Designing a minibinder against a plant RING-type E3 ubiquitin transferase

The target is a RING-type E3 ubiquitin transferase from the Camelineae, possibly just one domain of it. The site spans several strands, helices and loops, where hydrophobic side chains lie among arginines, lysines and glutamates.

Target sequence: MNTTKVELHIKSSNKLSTSPELNSVLVVVQTRLEEISVNQTTGQYQTLRSTRFTTSFVDTINLHSSSVHDIRSLLDNRRSANYHGLSDRLAPEISAAAINLGFGRNGFTLTLEVKVTYQTVSYTSNEEKYLRMVLLGRIKSDELKSSNMETESCSICLENLSGPMKPSDFMTRMTCSHVFHYRCLLEWLKRKNTCPLCRTVLYDP

The starting binder has 71 residues and three helices: MKINEEQYEFVWDLLMLHLLLLLARSGLSEKKKDQAKDDFDELMEQIRKEGEVDLDEAFAAVRRIVEEKEQ

All structures here are computed, and every effect on binding is judged from a predicted interface, with nothing measured. Each mutant is made from, and compared with, the best design so far, called the incumbent.

What happens when the binder's first helix takes Phe10 to Trp and Asp13 to Trp? Predicted affinity falls. Trp10 keeps most of the old ring's contacts, while Trp13 trades salt bridges to target Arg49 and Arg138 for mostly nonpolar contacts around target Leu135. Added bulk or lost charge could be responsible.

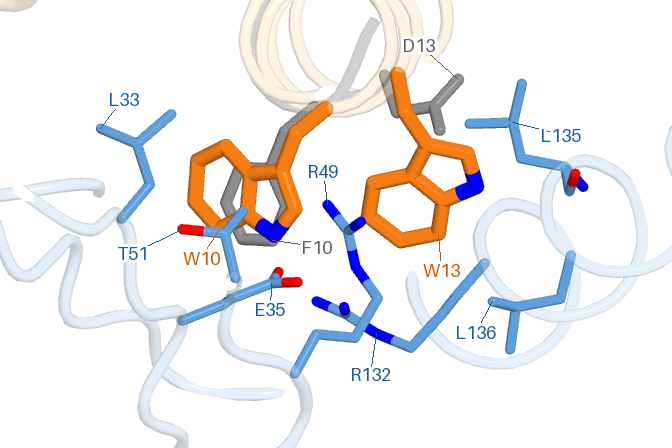
Phe10 to Trp and Asp13 to Trp near target Leu33, Arg49 and Leu135, with old side chains gray, new ones orange and target residues blue. Here and below, any dashes link polar atoms that lie close in one sampled model; the text counts only contacts that most of the models share.

How does Phe59 to Ala, in the third helix, fare? Computed binding is about the same, and the incumbent stays. The ring lay against target Asn2 and Thr120, whereas alanine makes no lasting contact, so those interactions seem dispensable here.

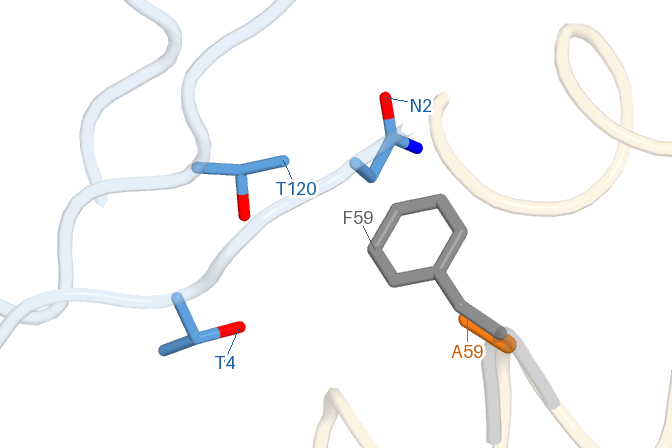
Phe59 to Ala beside target Asn2, Thr4 and Thr120.

What about Met1 to Arg at the binder's tip, with Leu55 to Gln in the third helix? The modelled interaction gets weaker. Arg1 keeps methionine's contact with target Tyr118 but loses Leu33, and position 55 leaves target Thr4 to hydrogen-bond with Thr120. These strands may prefer nonpolar partners, though neither mutation is tested alone.

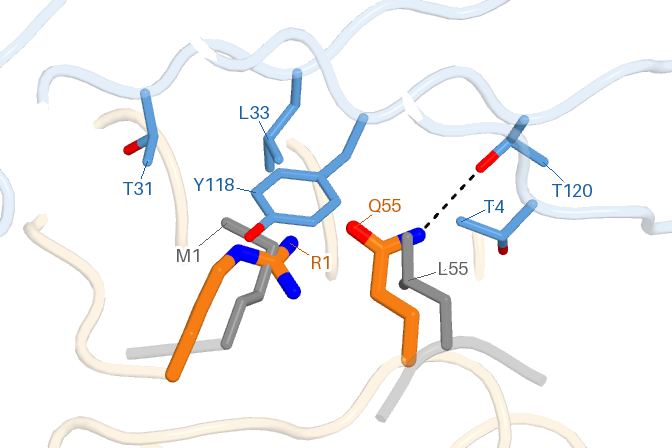
Met1 to Arg and Leu55 to Gln with target Thr4, Leu33, Tyr118 and Thr120.

What does a charge reversal, Asp13 to Lys, do? Predicted affinity holds level, so aspartate stays. The salt bridges to target Arg49 and Arg138 give way to glancing contacts with Arg49, Leu135 and Leu136. Binder Glu9 gains a bridge to target Lys140, which may offset some of the loss.

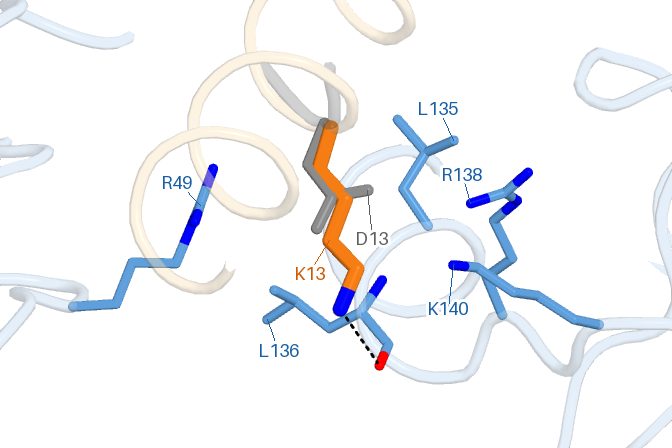
Asp13 to Lys among target Arg49, Leu135, Arg138 and Lys140.

And Asp41 to Glu, in the second helix? The predicted effect is neutral, and the mutation is not kept. Both acids hydrogen-bond to the side chain and backbone of target Ser168. The longer glutamate also reaches target Lys166, with no evident benefit.

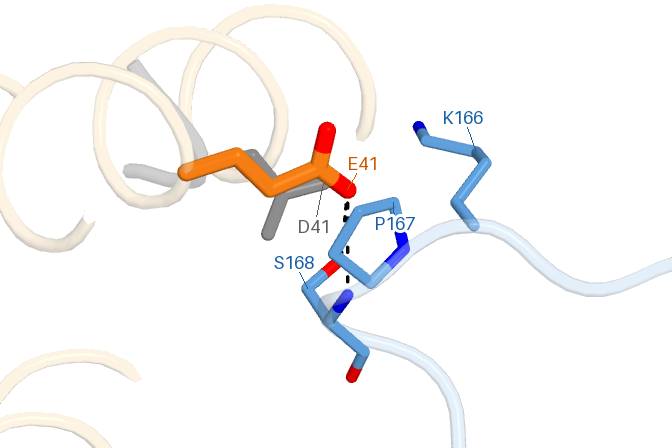
Asp41 to Glu beside target Lys166, Pro167 and Ser168.

What comes of combining Lys2 to Arg, Glu9 to Ile and Leu55 to Ala? Computed binding goes down sharply, and the binder can no longer be placed with confidence. In the incumbent, Lys2 in the opening loop only grazes target Ser56, Glu9 in the first helix forms a salt bridge with target Arg138, and Leu55 rests on target Thr4. Losing the latter two interactions is a plausible cause, but there is no reliable structure to confirm it.

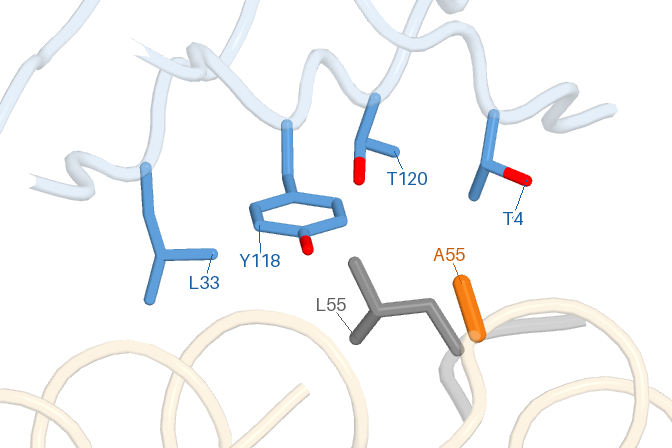
Leu55 to Ala, overlaid on the incumbent's pose, with target Thr4, Leu33, Tyr118 and Thr120.

How does the first helix respond to Trp12 to Phe? The modelled interaction is essentially unchanged, and tryptophan stays. The smaller ring still meets target Arg138 and exchanges Ser168 and Phe170 for Pro167. Binder Met16 picks up target Phe170, perhaps compensating.

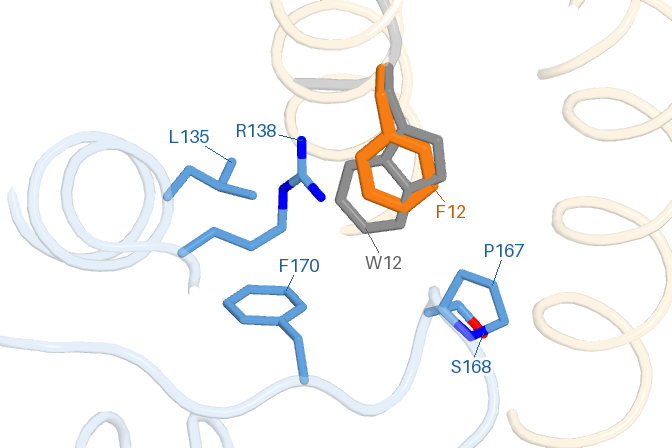
Trp12 to Phe near target Arg138, Pro167, Ser168 and Phe170.

What if the same helix takes Phe10 to Lys and Val11 to Phe? This mutant is less likely to bind, by the model. Phe10 covered target Leu33 to Glu35 and Arg49 to Thr51, and Val11 brushed target Leu33. Neither replacement holds a steady contact, and the binder shifts. Losing the broad aromatic contact is the likelier cause, although Phe11 may contribute.

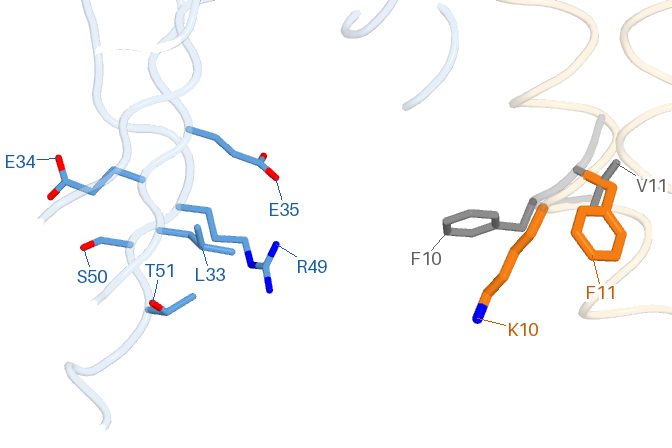
Phe10 to Lys and Val11 to Phe with target Leu33, Glu35, Arg49 and Thr51.

What does Asp56 to His do in the third helix? Predicted affinity rises, and this mutant becomes the incumbent. A hydrogen bond to target Thr4 dwindles to a faint touch and nothing new forms, so the contacts do not explain the gain.

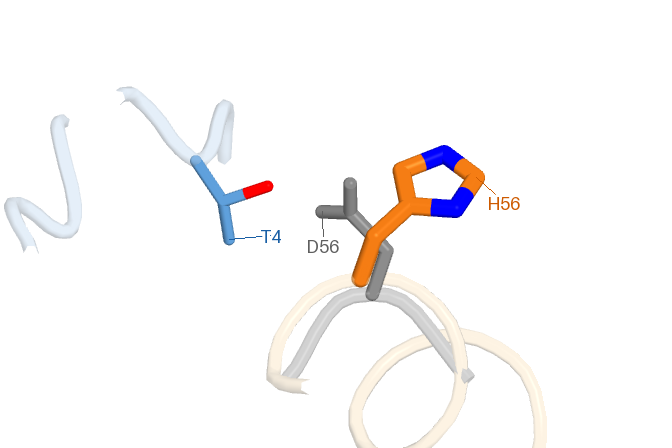
Asp56 to His beside target Thr4.

How about Leu20 to Ile in the first helix, with Lys37 to Glu in the second? The modelled interaction gets stronger, and both mutations are carried forward. Lys37 held a positive charge close to target Arg183. Glutamate instead forms salt bridges with target Arg183 and Lys166 and keeps the hydrogen bond to Tyr182, though it sits near the target's acidic Asp169. Ile20 retains leucine's contacts and adds target Phe170. Turning repulsion into attraction is an appealing explanation, but either mutation could contribute.

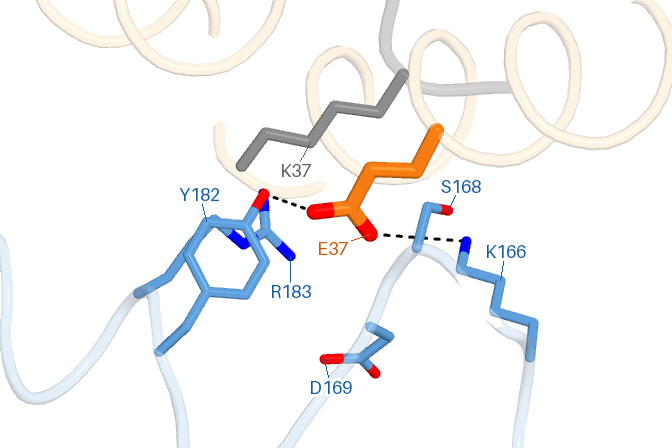
Lys37 to Glu among target Lys166, Asp169, Tyr182 and Arg183.

What follows from one mutation per helix: Leu17 to Arg, Glu30 to Ile and Phe59 to Gly? The predicted effect is strongly negative. Leu17 nestled against target Leu131, Arg132 and Leu135. Arginine pairs with target Glu35 but brings its charge close to target Arg49 and Arg132. Ile30 gives up a salt bridge to target Arg183, and Gly59 loses the ring's contacts. Since alanine was tolerated at position 59, the charge changes or glycine's tendency to loosen helices are likelier causes than the missing ring.

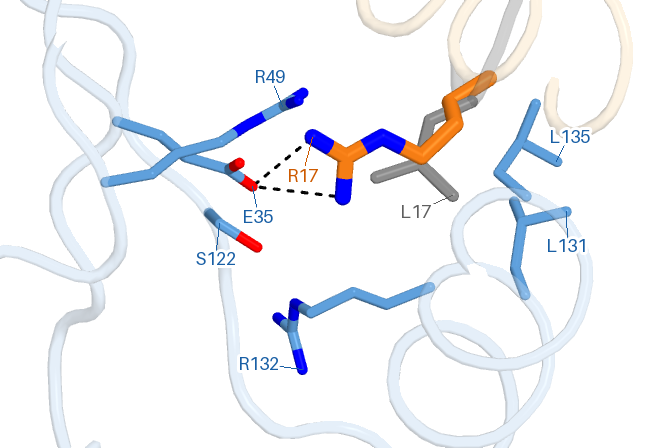
Leu17 to Arg with target Glu35, Arg49, Leu131, Arg132 and Leu135.

What is the effect of Asp41 to Ser? Computed binding goes down. Serine keeps the hydrogen bond to the backbone of target Ser168 but loses the one to its side chain. Aspartate and glutamate both make the pair, suggesting that this loop suits a carboxylate.

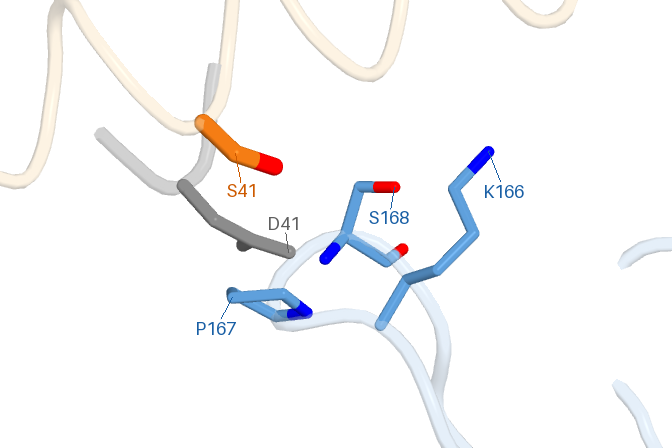
Asp41 to Ser beside target Lys166, Pro167 and Ser168.

What if His56 to Asp restores the starting residue? Predicted affinity hardly moves, and the incumbent keeps histidine. The hydrogen bond to target Thr4 returns. Histidine's earlier advantage does not show here, so it may depend on the rest of the sequence.

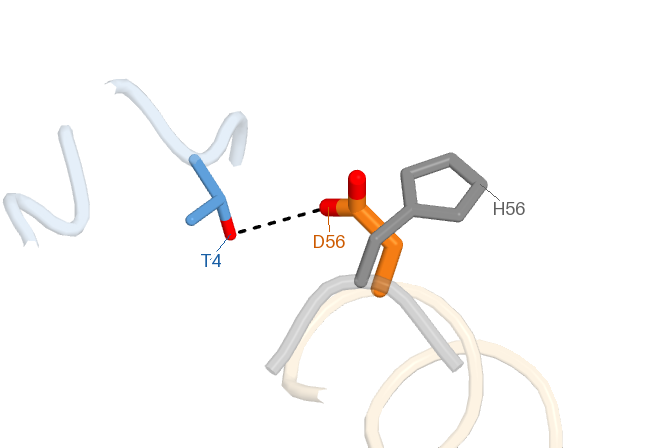
His56 to Asp beside target Thr4.

How do Gln7 to Arg and Leu17 to Met, both in the first helix, fare together? The model makes this mutant less likely to bind. Arg7 preserves glutamine's hydrogen bonds to target Thr31 and Thr54, but binder Asn4 loses its own to Thr54. Met17 lacks leucine's contact with target Leu131. Either loss could matter.

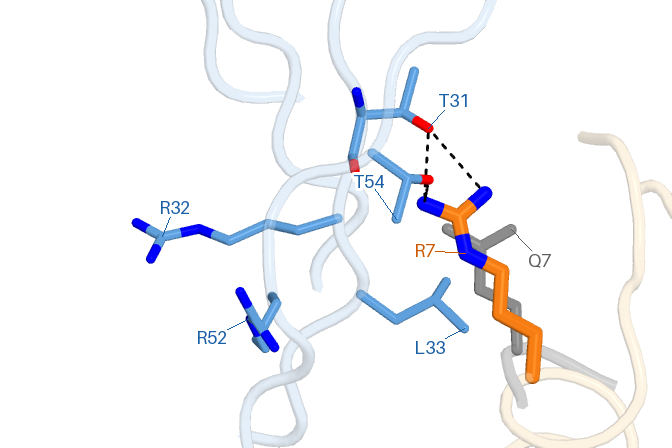
Gln7 to Arg with target Thr31, Leu33 and Thr54.

What happens with Leu23 to Phe in the first helix, plus His56 to Asp and Glu70 to Met in the third? Computed binding goes up, and all three pass into the incumbent. Position 23 only skims target Tyr182 before and after, and position 70 has no regular target partner. Asp56 regains its bond to target Thr4, but that mutation alone was neutral. Binder Trp12 recovers contact with target Phe170, yet the contacts offer no clear explanation.

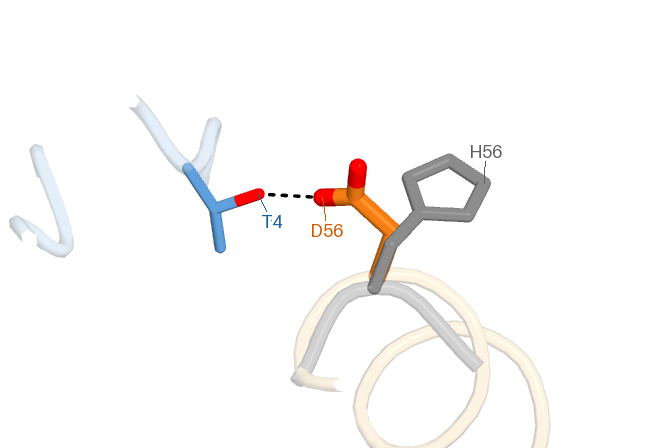
His56 to Asp shown with target Thr4.

What does Asp13 to Ala do? Predicted affinity falls steeply, and aspartate stays. Alanine loses the salt bridges to target Arg49 and Arg138 and scarcely reaches Arg49 and Leu135. Lysine also lost those bridges without penalty in an earlier background, so they cannot be the whole story. With tryptophan faring poorly in a double mutant, the position may prefer a charged side chain to a nonpolar one.

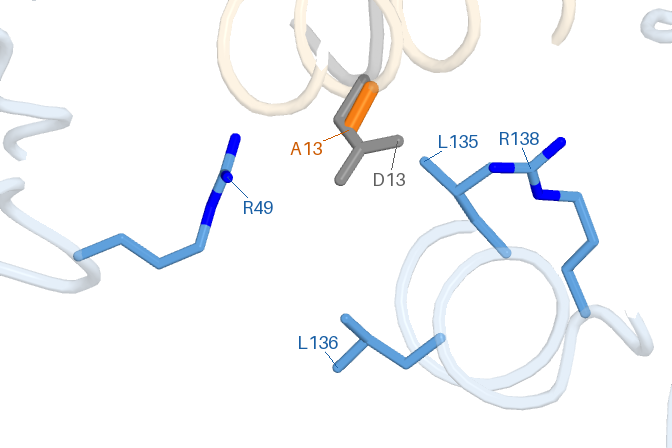
Asp13 to Ala among target Arg49, Leu135, Leu136 and Arg138.

The best design overall carries Leu20 to Ile, Leu23 to Phe, Lys37 to Glu and Glu70 to Met, with position 56 back at aspartate. Its predicted binding is far better than the starting design's, and its interface is modelled with confidence.

Final sequence: MKINEEQYEFVWDLLMLHLILLFARSGLSEKKKDQAEDDFDELMEQIRKEGEVDLDEAFAAVRRIVEEKMQ

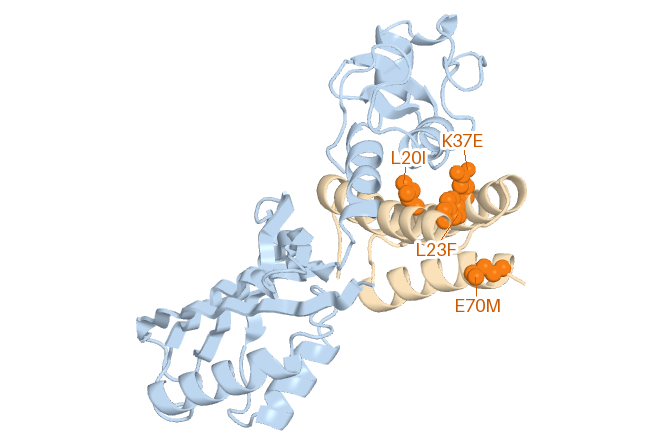
The whole final complex, with the target pale blue, the binder pale orange and side chains that differ from the start as orange spheres.

The predictions favor a first helix that lays nonpolar side chains across the site: an aromatic Phe10 against target Leu33 and Arg49, Trp or Phe at position 12, and Leu17 and Ile20 around target Leu131. They also favor acids facing the target's basic residues, with binder Glu9 and Asp13 near target Arg138, and binder Glu30 and Glu37 near target Arg183. Binder position 41 does well with either Asp or Glu beside target Ser168.

The clearest things to avoid, by the model, are alanine at binder position 13 and serine at 41. Combined mutants also caution against positive charge at positions 10, 17 and 37, polar replacements for Met1 and Leu55, and removing the acids at 9 and 30. Position 56 accepts Asp or His, position 59 tolerates alanine, and Phe23 and Met70 are favored only as part of a combination, with no clear role at the interface.